The target was a helix-turn-helix domain-containing protein from Rhizobium.

Target sequence: MVFFDRSEAFLCHELVSVNYYLRGEGFDDTQSYMRPPPRLLVAARLLLGQTQTEVAADSGISAKSIFKAENGTAGIVSVEKLMRHYAAKGVSFIEPGSKQGWGIQTDFLQNDYDTESATLGQ

Starting nanobody, numbered sequentially along the chain: QVQLVETGGGLVQPGGSLKLSCAASGSLNDDTWMGWYRQAPGKQRELVATMFSDGSTDSEDSVKGRFTISRDNAKNTVYLQMNSLKPEDTAVYYCNANDPNEPVPNYWGQGTQVTVSS

Folding the sequences together gives this model.
Amino acid sequence: MVFFDRSEAFLCHELVSVNYYLRGEGFDDTQSYMRPPPRLLVAARLLLGQTQTEVAADSGISAKSIFKAENGTAGIVSVEKLMRHYAAKGVSFIEPGSKQGWGIQTDFLQNDYDTESATLGQ
Amino acid sequence: QVQLVETGGGLVQPGGSLKLSCAASGSLNDDTWMGWYRQAPGKQRELVATMFSDGSTDSEDSVKGRFTISRDNAKNTVYLQMNSLKPEDTAVYYCNANDPNEPVPNYWGQGTQVTVSS
Repeated sequence: MVFFDRSEAFLCHELVSVNYYLRGEGFDDTQSYMRPPPRLLVAARLLLGQTQTEVAADSGISAKSIFKAENGTAGIVSVEKLMRHYAAKGVSFIEPGSKQGWGIQTDFLQNDYDTESATLGQ
Repeated sequence: QVQLVETGGGLVQPGGSLKLSCAASGSLNDDTWMGWYRQAPGKQRELVATMFSDGSTDSEDSVKGRFTISRDNAKNTVYLQMNSLKPEDTAVYYCNANDPNEPVPNYWGQGTQVTVSS
């Protein structure tokens, strides 16, 4: 796990969907490391075609923790565990920029509308 | 489809009590979790209490000992008994139902206002 310095005030952080920094005990939610909004956690799960129970079985994260994360009441550790799980499944989150909001991308949905539509119902 | 209807909100003095009810007007299965969230002006929505299908509960620390969640599965209804109310409990209270086996698992009510003021 690698950290990149996002500014001279931080040690480092490296991109991918998962970034870490070593300060005190565990994550510090006041640092530059950003957590995706709950709607994007829902979107990631739906991109995988899974229910909360199925993510729980697949990740080892409790369904209750997934529920809390998707409803905006989870602690930072649970959100970070979900981000790591989705990254391992090919779903990553893109932090917002000055003129764009949070994003989500996959490494597996490469077909366009027409190609994807041709395989629906199979 | 499931619709959630909250009742029991209102104006109450500090130290008073209210009981909120949330009835589901559709079919809910035994795996469905039900509970209450609240949102005060200018704040994020927060968990108040949830009753999971295994009978266990989760609640905000500031309401433990004062608020009690209960559920009547025969009526598809969840209740929140609120005692020793404080001005800080003033918020819109939302009923939630969650079926973790559904891709879109959450249902929300429209909310009921609780105001604690002298």

All structures and effects on binding here are a prediction model's estimates, not measurements.

On a first look, S56Q seemed neutral for predicted binding. The binder's Ser56, in CDR2, hydrogen-bonded to the target's Lys64, and glutamine kept that bond, suggesting that either polar side chain could serve. The binder's Tyr37 also gained a hydrogen bond to the target's Asn71, but the starting sequence remained the best design so far.

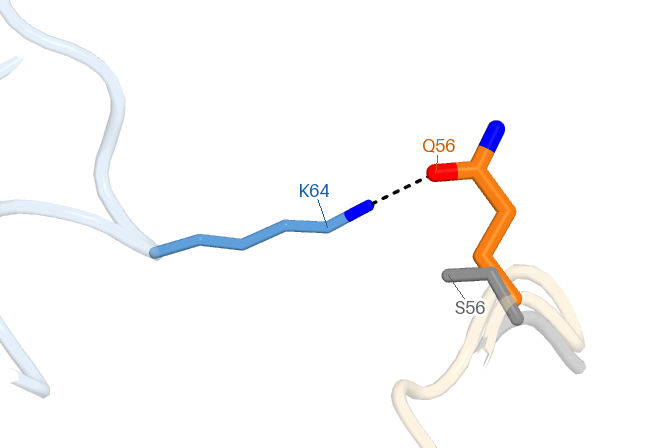
S56Q beside the target's Lys64, with the old side chain gray, the new one orange and target residues blue. Dashes in these pictures mark polar contacts in a single prediction; the discussion ignores those that don't recur across predictions.

Against the target, F52L with P100E made for a far worse predicted binder. The binder's Phe52, in CDR2, had rested against the target's Lys64, while Pro100, in CDR3, had used its backbone to hydrogen-bond with the target's Gln52 and Thr53. The variant could not be placed reliably, and this round could not separate the two replacements.

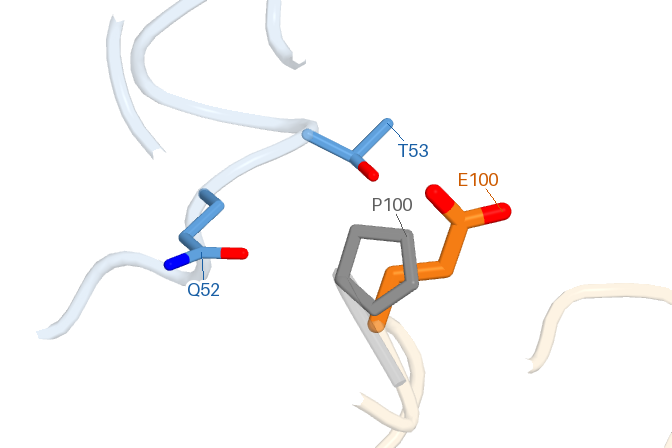
P100E near the target's Gln52 and Thr53, with the variant laid onto the earlier design's pose.

It seemed that F52T, placed in the best design so far, was very unfavorable to predicted binding. No dependable complex emerged. Threonine is small and polar, and probably could not cover the hydrocarbon stem of the target's Lys64 as the ring had.

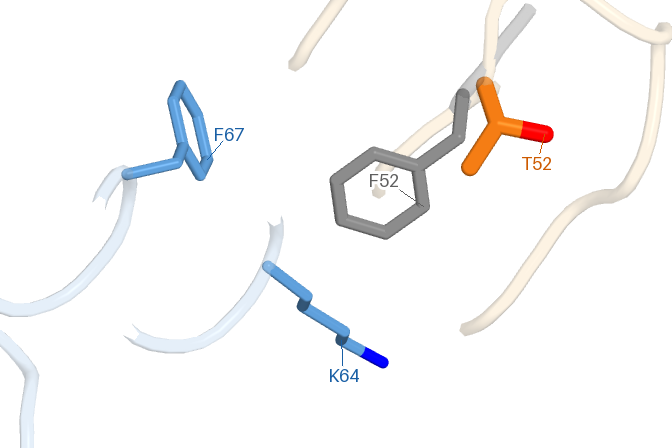
F52T with the target's Lys64 and Phe67.

The predicted affinity of the variant with F52D and P100L came out far behind. Aspartate might in principle pair with the target's Lys64, but it removed the ring, while leucine removed proline's constraint on the backbone that met the target's Gln52 and Thr53. The binding mode became uncertain, and either replacement could have been responsible.

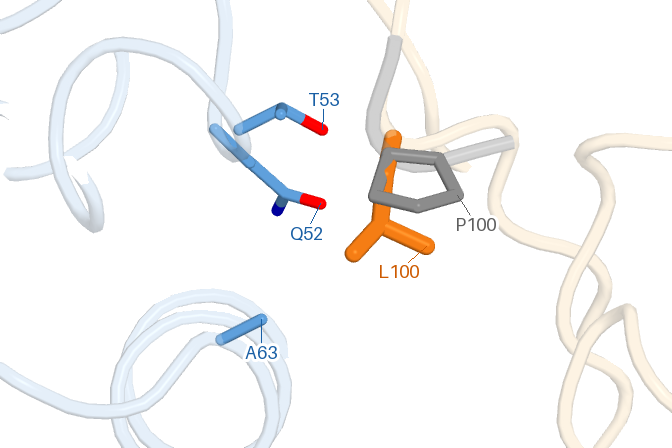
P100L near the target's Gln52, Thr53 and Ala63.

As a result of W33G and D58Y together, predicted affinity increased. The binder's Trp33, in CDR1, had lain against the target's Ala63, Lys64 and Phe67, whereas glycine made no lasting contact. In CDR2, Asp58's salt bridge to the target's Lys68 gave way to a tyrosine resting on the target's Thr73.

Elsewhere, the binder's Tyr37 gained a hydrogen bond to the target's Asn71 and its Leu47 reached the target's Phe67, while its Pro105 left the target's Gln52. Removing the bulky tryptophan may have let the surfaces settle differently, though neither replacement could be credited alone. Both were carried forward.

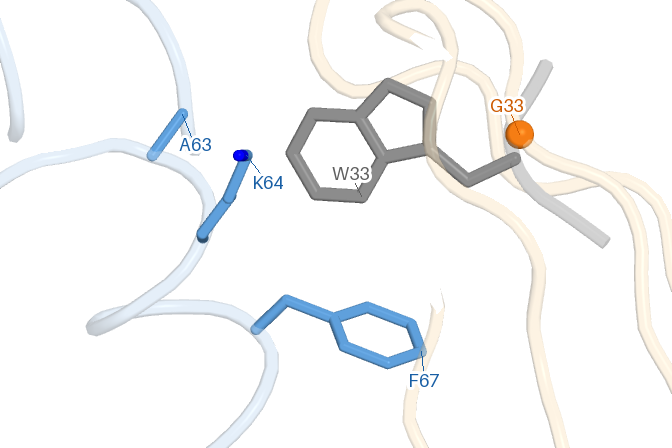
W33G with the target's Ala63, Lys64 and Phe67.

Carrying Y58L and N98L, the binder was predicted to bind far worse than the best design so far. Its Tyr58 had touched the target's Thr73, and Asn98, in CDR3, had lain against the target's Phe67. Leucine might seem a natural partner for that ring, yet no credible pose was found, and the cause could lie at either position.

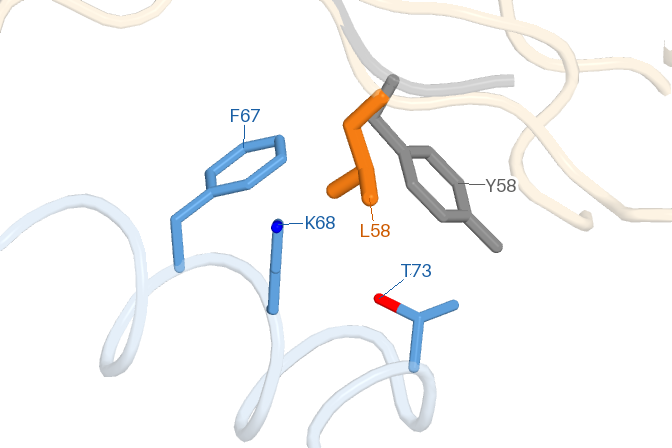
Y58L near the target's Phe67, Lys68 and Thr73, with the variant laid onto the earlier design's pose.

F52V appeared to hurt predicted binding badly. By now the binder's Phe52 was nestled against the target's Lys64, Phe67 and Lys68. Valine left the complex poorly defined, suggesting that a small hydrophobic group could not span this patch.

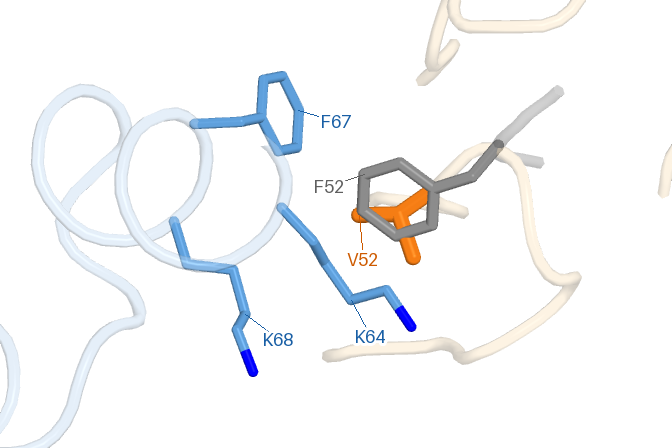
F52V with the target's Lys64, Phe67 and Lys68.

F52P made for a much weaker binder in the model, with no trustworthy placement on the target. Proline lacks the reach that let phenylalanine meet the target's Lys64, Phe67 and Lys68, and it may also have strained the CDR2 backbone.

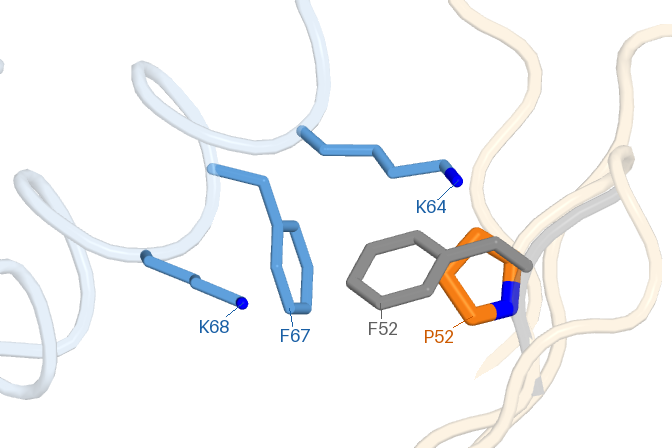
F52P near the target's Lys64, Phe67 and Lys68, with the variant laid onto the earlier design's pose.

Placed alone in the best design so far, F52D seemed highly unfavorable to predicted binding. The pose was uncertain even with the binder's Pro100 intact. A negative charge near the target's Lys64 and Lys68 apparently could not substitute for a ring lying against them and Phe67.

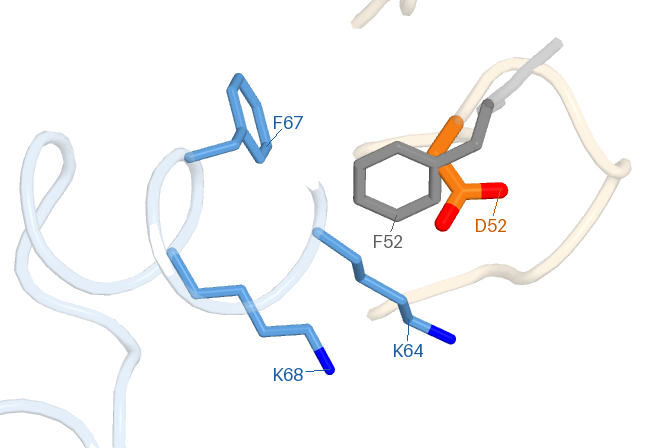
F52D with the target's Lys64, Phe67 and Lys68.

The computed affinity of the P103V variant came out ahead. In CDR3, the binder's Pro103 had made a backbone hydrogen bond to the target's Arg45 and touched its Thr51. Valine kept the bond and leaned on Gly49 instead. Releasing proline's constraint may have improved the fit against this target loop, and Val103 was kept.

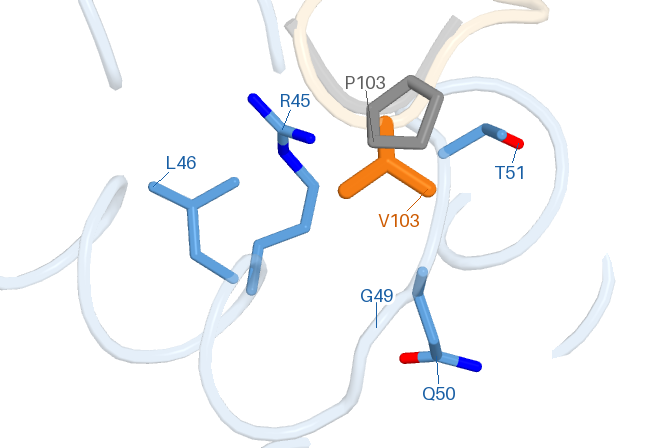
P103V with the target's Arg45, Leu46, Gly49, Gln50 and Thr51.

With D54G, predicted affinity decreased sharply. The binder's Asp54, in CDR2, had formed a salt bridge with the target's Lys64, and with glycine there the complex could not be modelled convincingly. The lost charge pair was the likely cause, although a more flexible loop may have contributed.

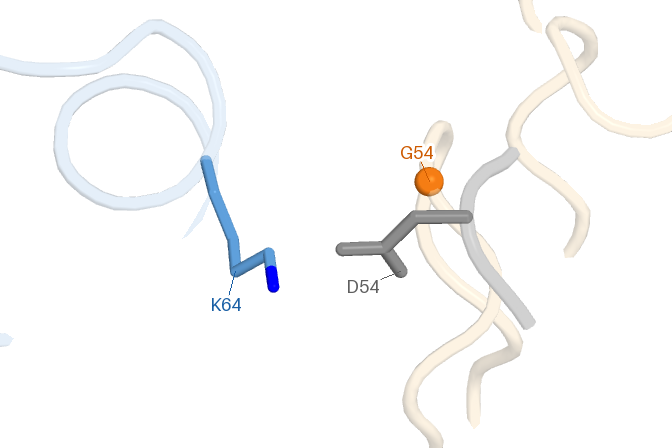
D54G near the target's Lys64, with the variant laid onto the earlier design's pose.

Carrying F52L alone, the binder was expected to bind far worse than the best design so far. Leucine still touched the target's Lys64 but no longer reached Phe67 or Lys68, and the binder's Tyr37 lost its packing against the target's Asn71. Even a sizeable aliphatic side chain seemed unable to do the work of a broad, flat ring.

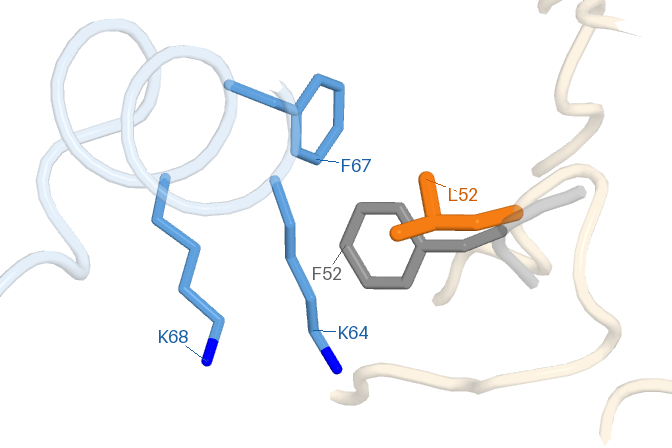
F52L with the target's Lys64, Phe67 and Lys68.

N98D with V103I looked very damaging to predicted binding, and gave no reliable pose. Aspartate introduced a charge where the binder's Asn98 had met the target's Phe67, while isoleucine enlarged the residue that had contacted the target's Arg45 and Gly49. Burying a charge beside a nonpolar ring could be costly, but neither replacement was tested alone.

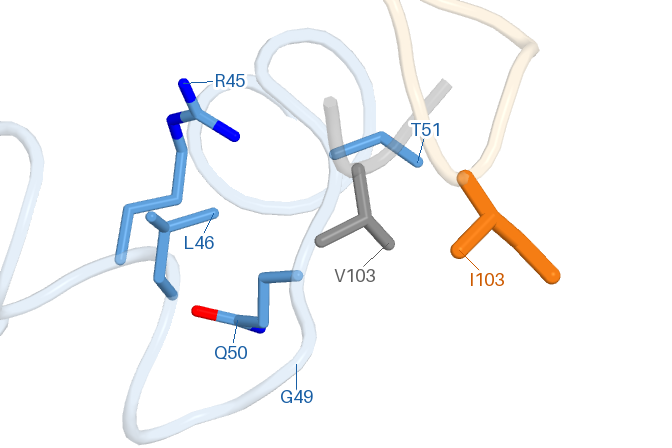
V103I near the target's Arg45, Gly49 and neighboring residues, with the variant laid onto the earlier design's pose.

V103Q made for an essentially unchanged binder in the prediction. Glutamine preserved the backbone hydrogen bond to the target's Arg45 and the contact with Gly49, and added a hydrogen bond to that glycine's backbone. The new bond may only have repaid the cost of taking an amide out of water. Valine stayed.

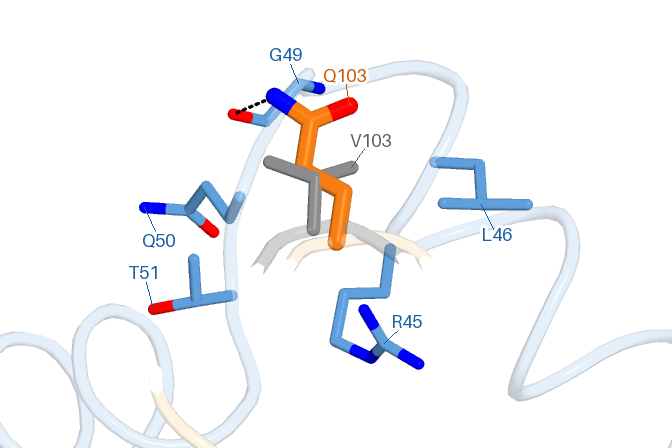
V103Q with the target's Arg45, Gly49 and neighboring residues.

It seemed that G33Y was favorable to predicted binding. Where glycine had offered no stable contact, tyrosine lay against the target's Phe67, and the binder's Asn98 regained a hydrogen bond to the target's Gln52 that it had made in the starting design. Tyrosine plausibly restored aromatic packing with less bulk than tryptophan, though the two were never compared directly. This became the best design so far.

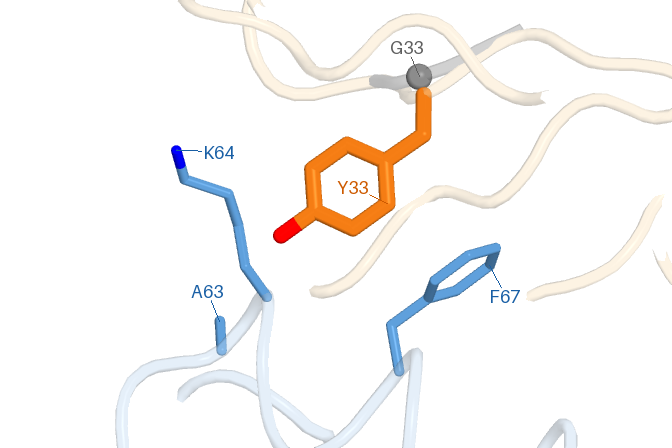
G33Y with the target's Ala63, Lys64 and Phe67.

The modelled affinity of the P100H variant came out behind. Histidine kept the backbone hydrogen bonds to the target's Gln52 and Thr53 and added packing against Gln52 and Ala63. The binder's Tyr33 also gained contact with the target's Lys64, including a hydrogen bond to its backbone. However, the binder's Leu47 left the target's Phe67, and its Asn98 lost the bond to the target's Gln52. Proline may have held CDR3 in a shape that better suited the whole interface.

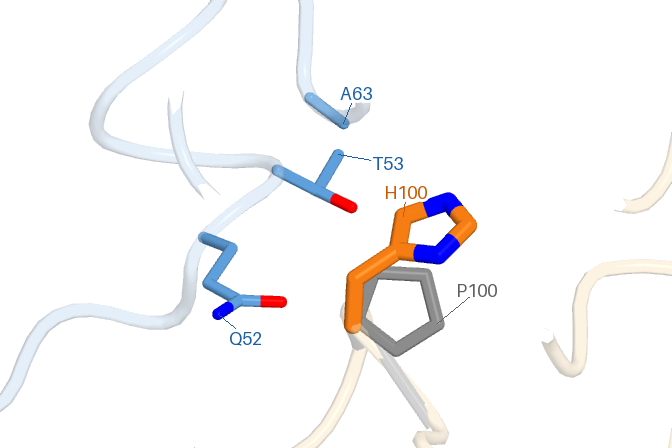
P100H with the target's Gln52, Thr53 and Ala63.

As a result of F52Q, predicted affinity fell steeply, and the binder had no well-defined position. Glutamine has length, but its flexible, polar side chain presumably could not reproduce the ring's packing against the target's Lys64, Phe67 and Lys68.

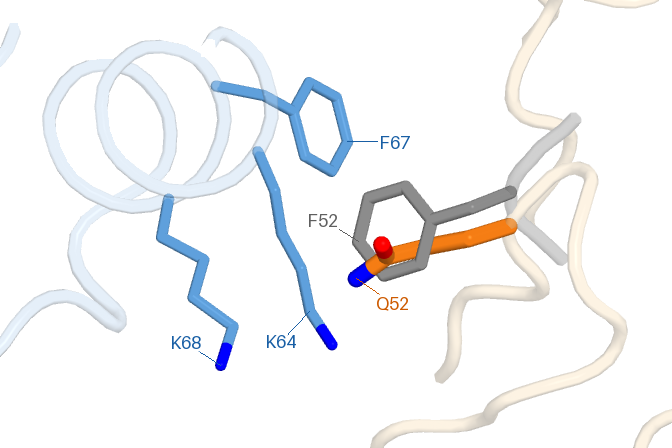
F52Q with the target's Lys64, Phe67 and Lys68.

Carrying Y58F, the binder was predicted to bind much like the best design so far. Phenylalanine kept the contact with the target's Thr73 and also touched its Lys68. The hydroxyl therefore seemed dispensable, but with no clear gain, Tyr58 was retained.

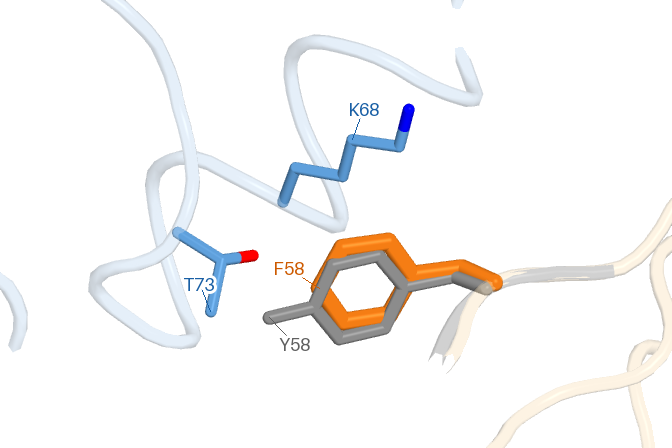
Y58F with the target's Lys68 and Thr73.

Y58N with N101Y seemed to hurt predicted binding. Asparagine at 58 only grazed the target's Thr73, and in CDR3, tyrosine packed against the target's Thr53 where Asn101 had hydrogen-bonded to it. The binder's Tyr33 gained contacts with the target's Lys64, and its Pro100 with the target's Thr53, but framework residues Tyr37 and Leu47 lost packing around the target's Phe67 and Asn71. Either the missing ring or the missing hydrogen bond could have mattered, and the pair was not kept.

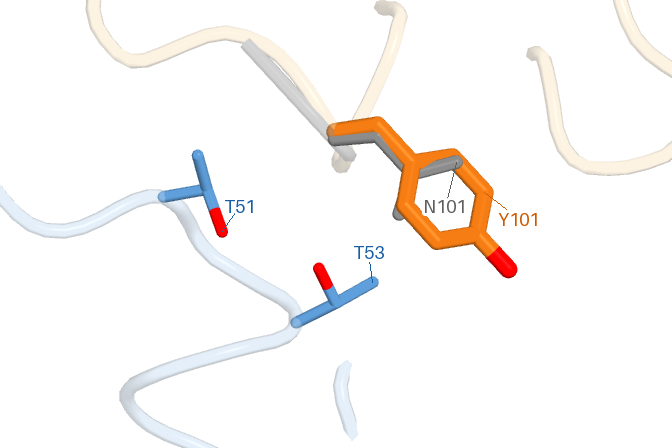
N101Y with the target's Thr51 and Thr53.

The best design overall differed from the start by W33Y (reached through glycine), D58Y and P103V. It was predicted to bind far better than the starting nanobody, with a confidently modelled interface.

Final sequence: QVQLVETGGGLVQPGGSLKLSCAASGSLNDDTYMGWYRQAPGKQRELVATMFSDGSTYSEDSVKGRFTISRDNAKNTVYLQMNSLKPEDTAVYYCNANDPNEVVPNYWGQGTQVTVSS

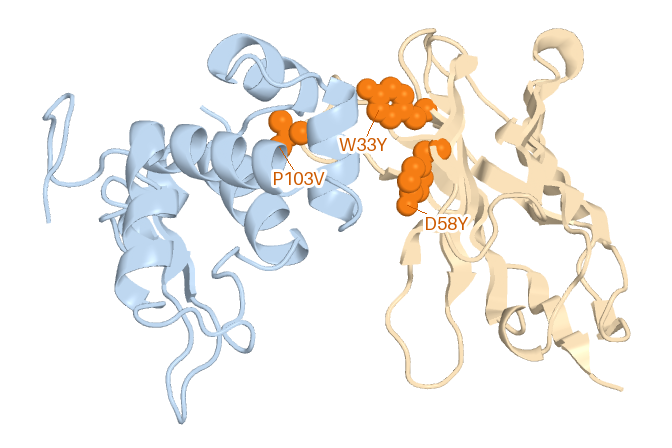
The whole final complex, with the target pale blue, the binder pale orange and side chains that differ from the start shown as orange spheres.

Taken together, the predictions favored a binder that covered the target helix bearing Lys64, Phe67, Lys68 and Asn71. The binder's Phe52 was central: every smaller, aliphatic, polar or charged substitute fared far worse, although no other aromatic was tried. Beside it, the target's Lys64 favored an acidic partner at binder position 54 and accepted a hydrogen bond partner, serine or glutamine, at 56. Tyrosine at 33 did better than glycine against the target's Phe67, which the binder's Leu47, Thr50 and Asn98 also surrounded, while Tyr37 hydrogen-bonded to the target's Asn71. At 58, either tyrosine or phenylalanine suited the target's Thr73.

Along CDR3, the predictions favored proline at 100, with its backbone bonded to the target's Gln52 and Thr53, and valine or glutamine at 103, against the target's Arg45 and Gly49. Asn98 and Asn101, which hydrogen-bonded to the target's Gln52 and Thr53 respectively, looked worth preserving, though they were changed only in paired replacements. The changes to avoid, on these predictions, were removing the ring at binder position 52, giving up the salt bridge at 54, and adding local contacts at the expense of packing around the target's Phe67 and Asn71.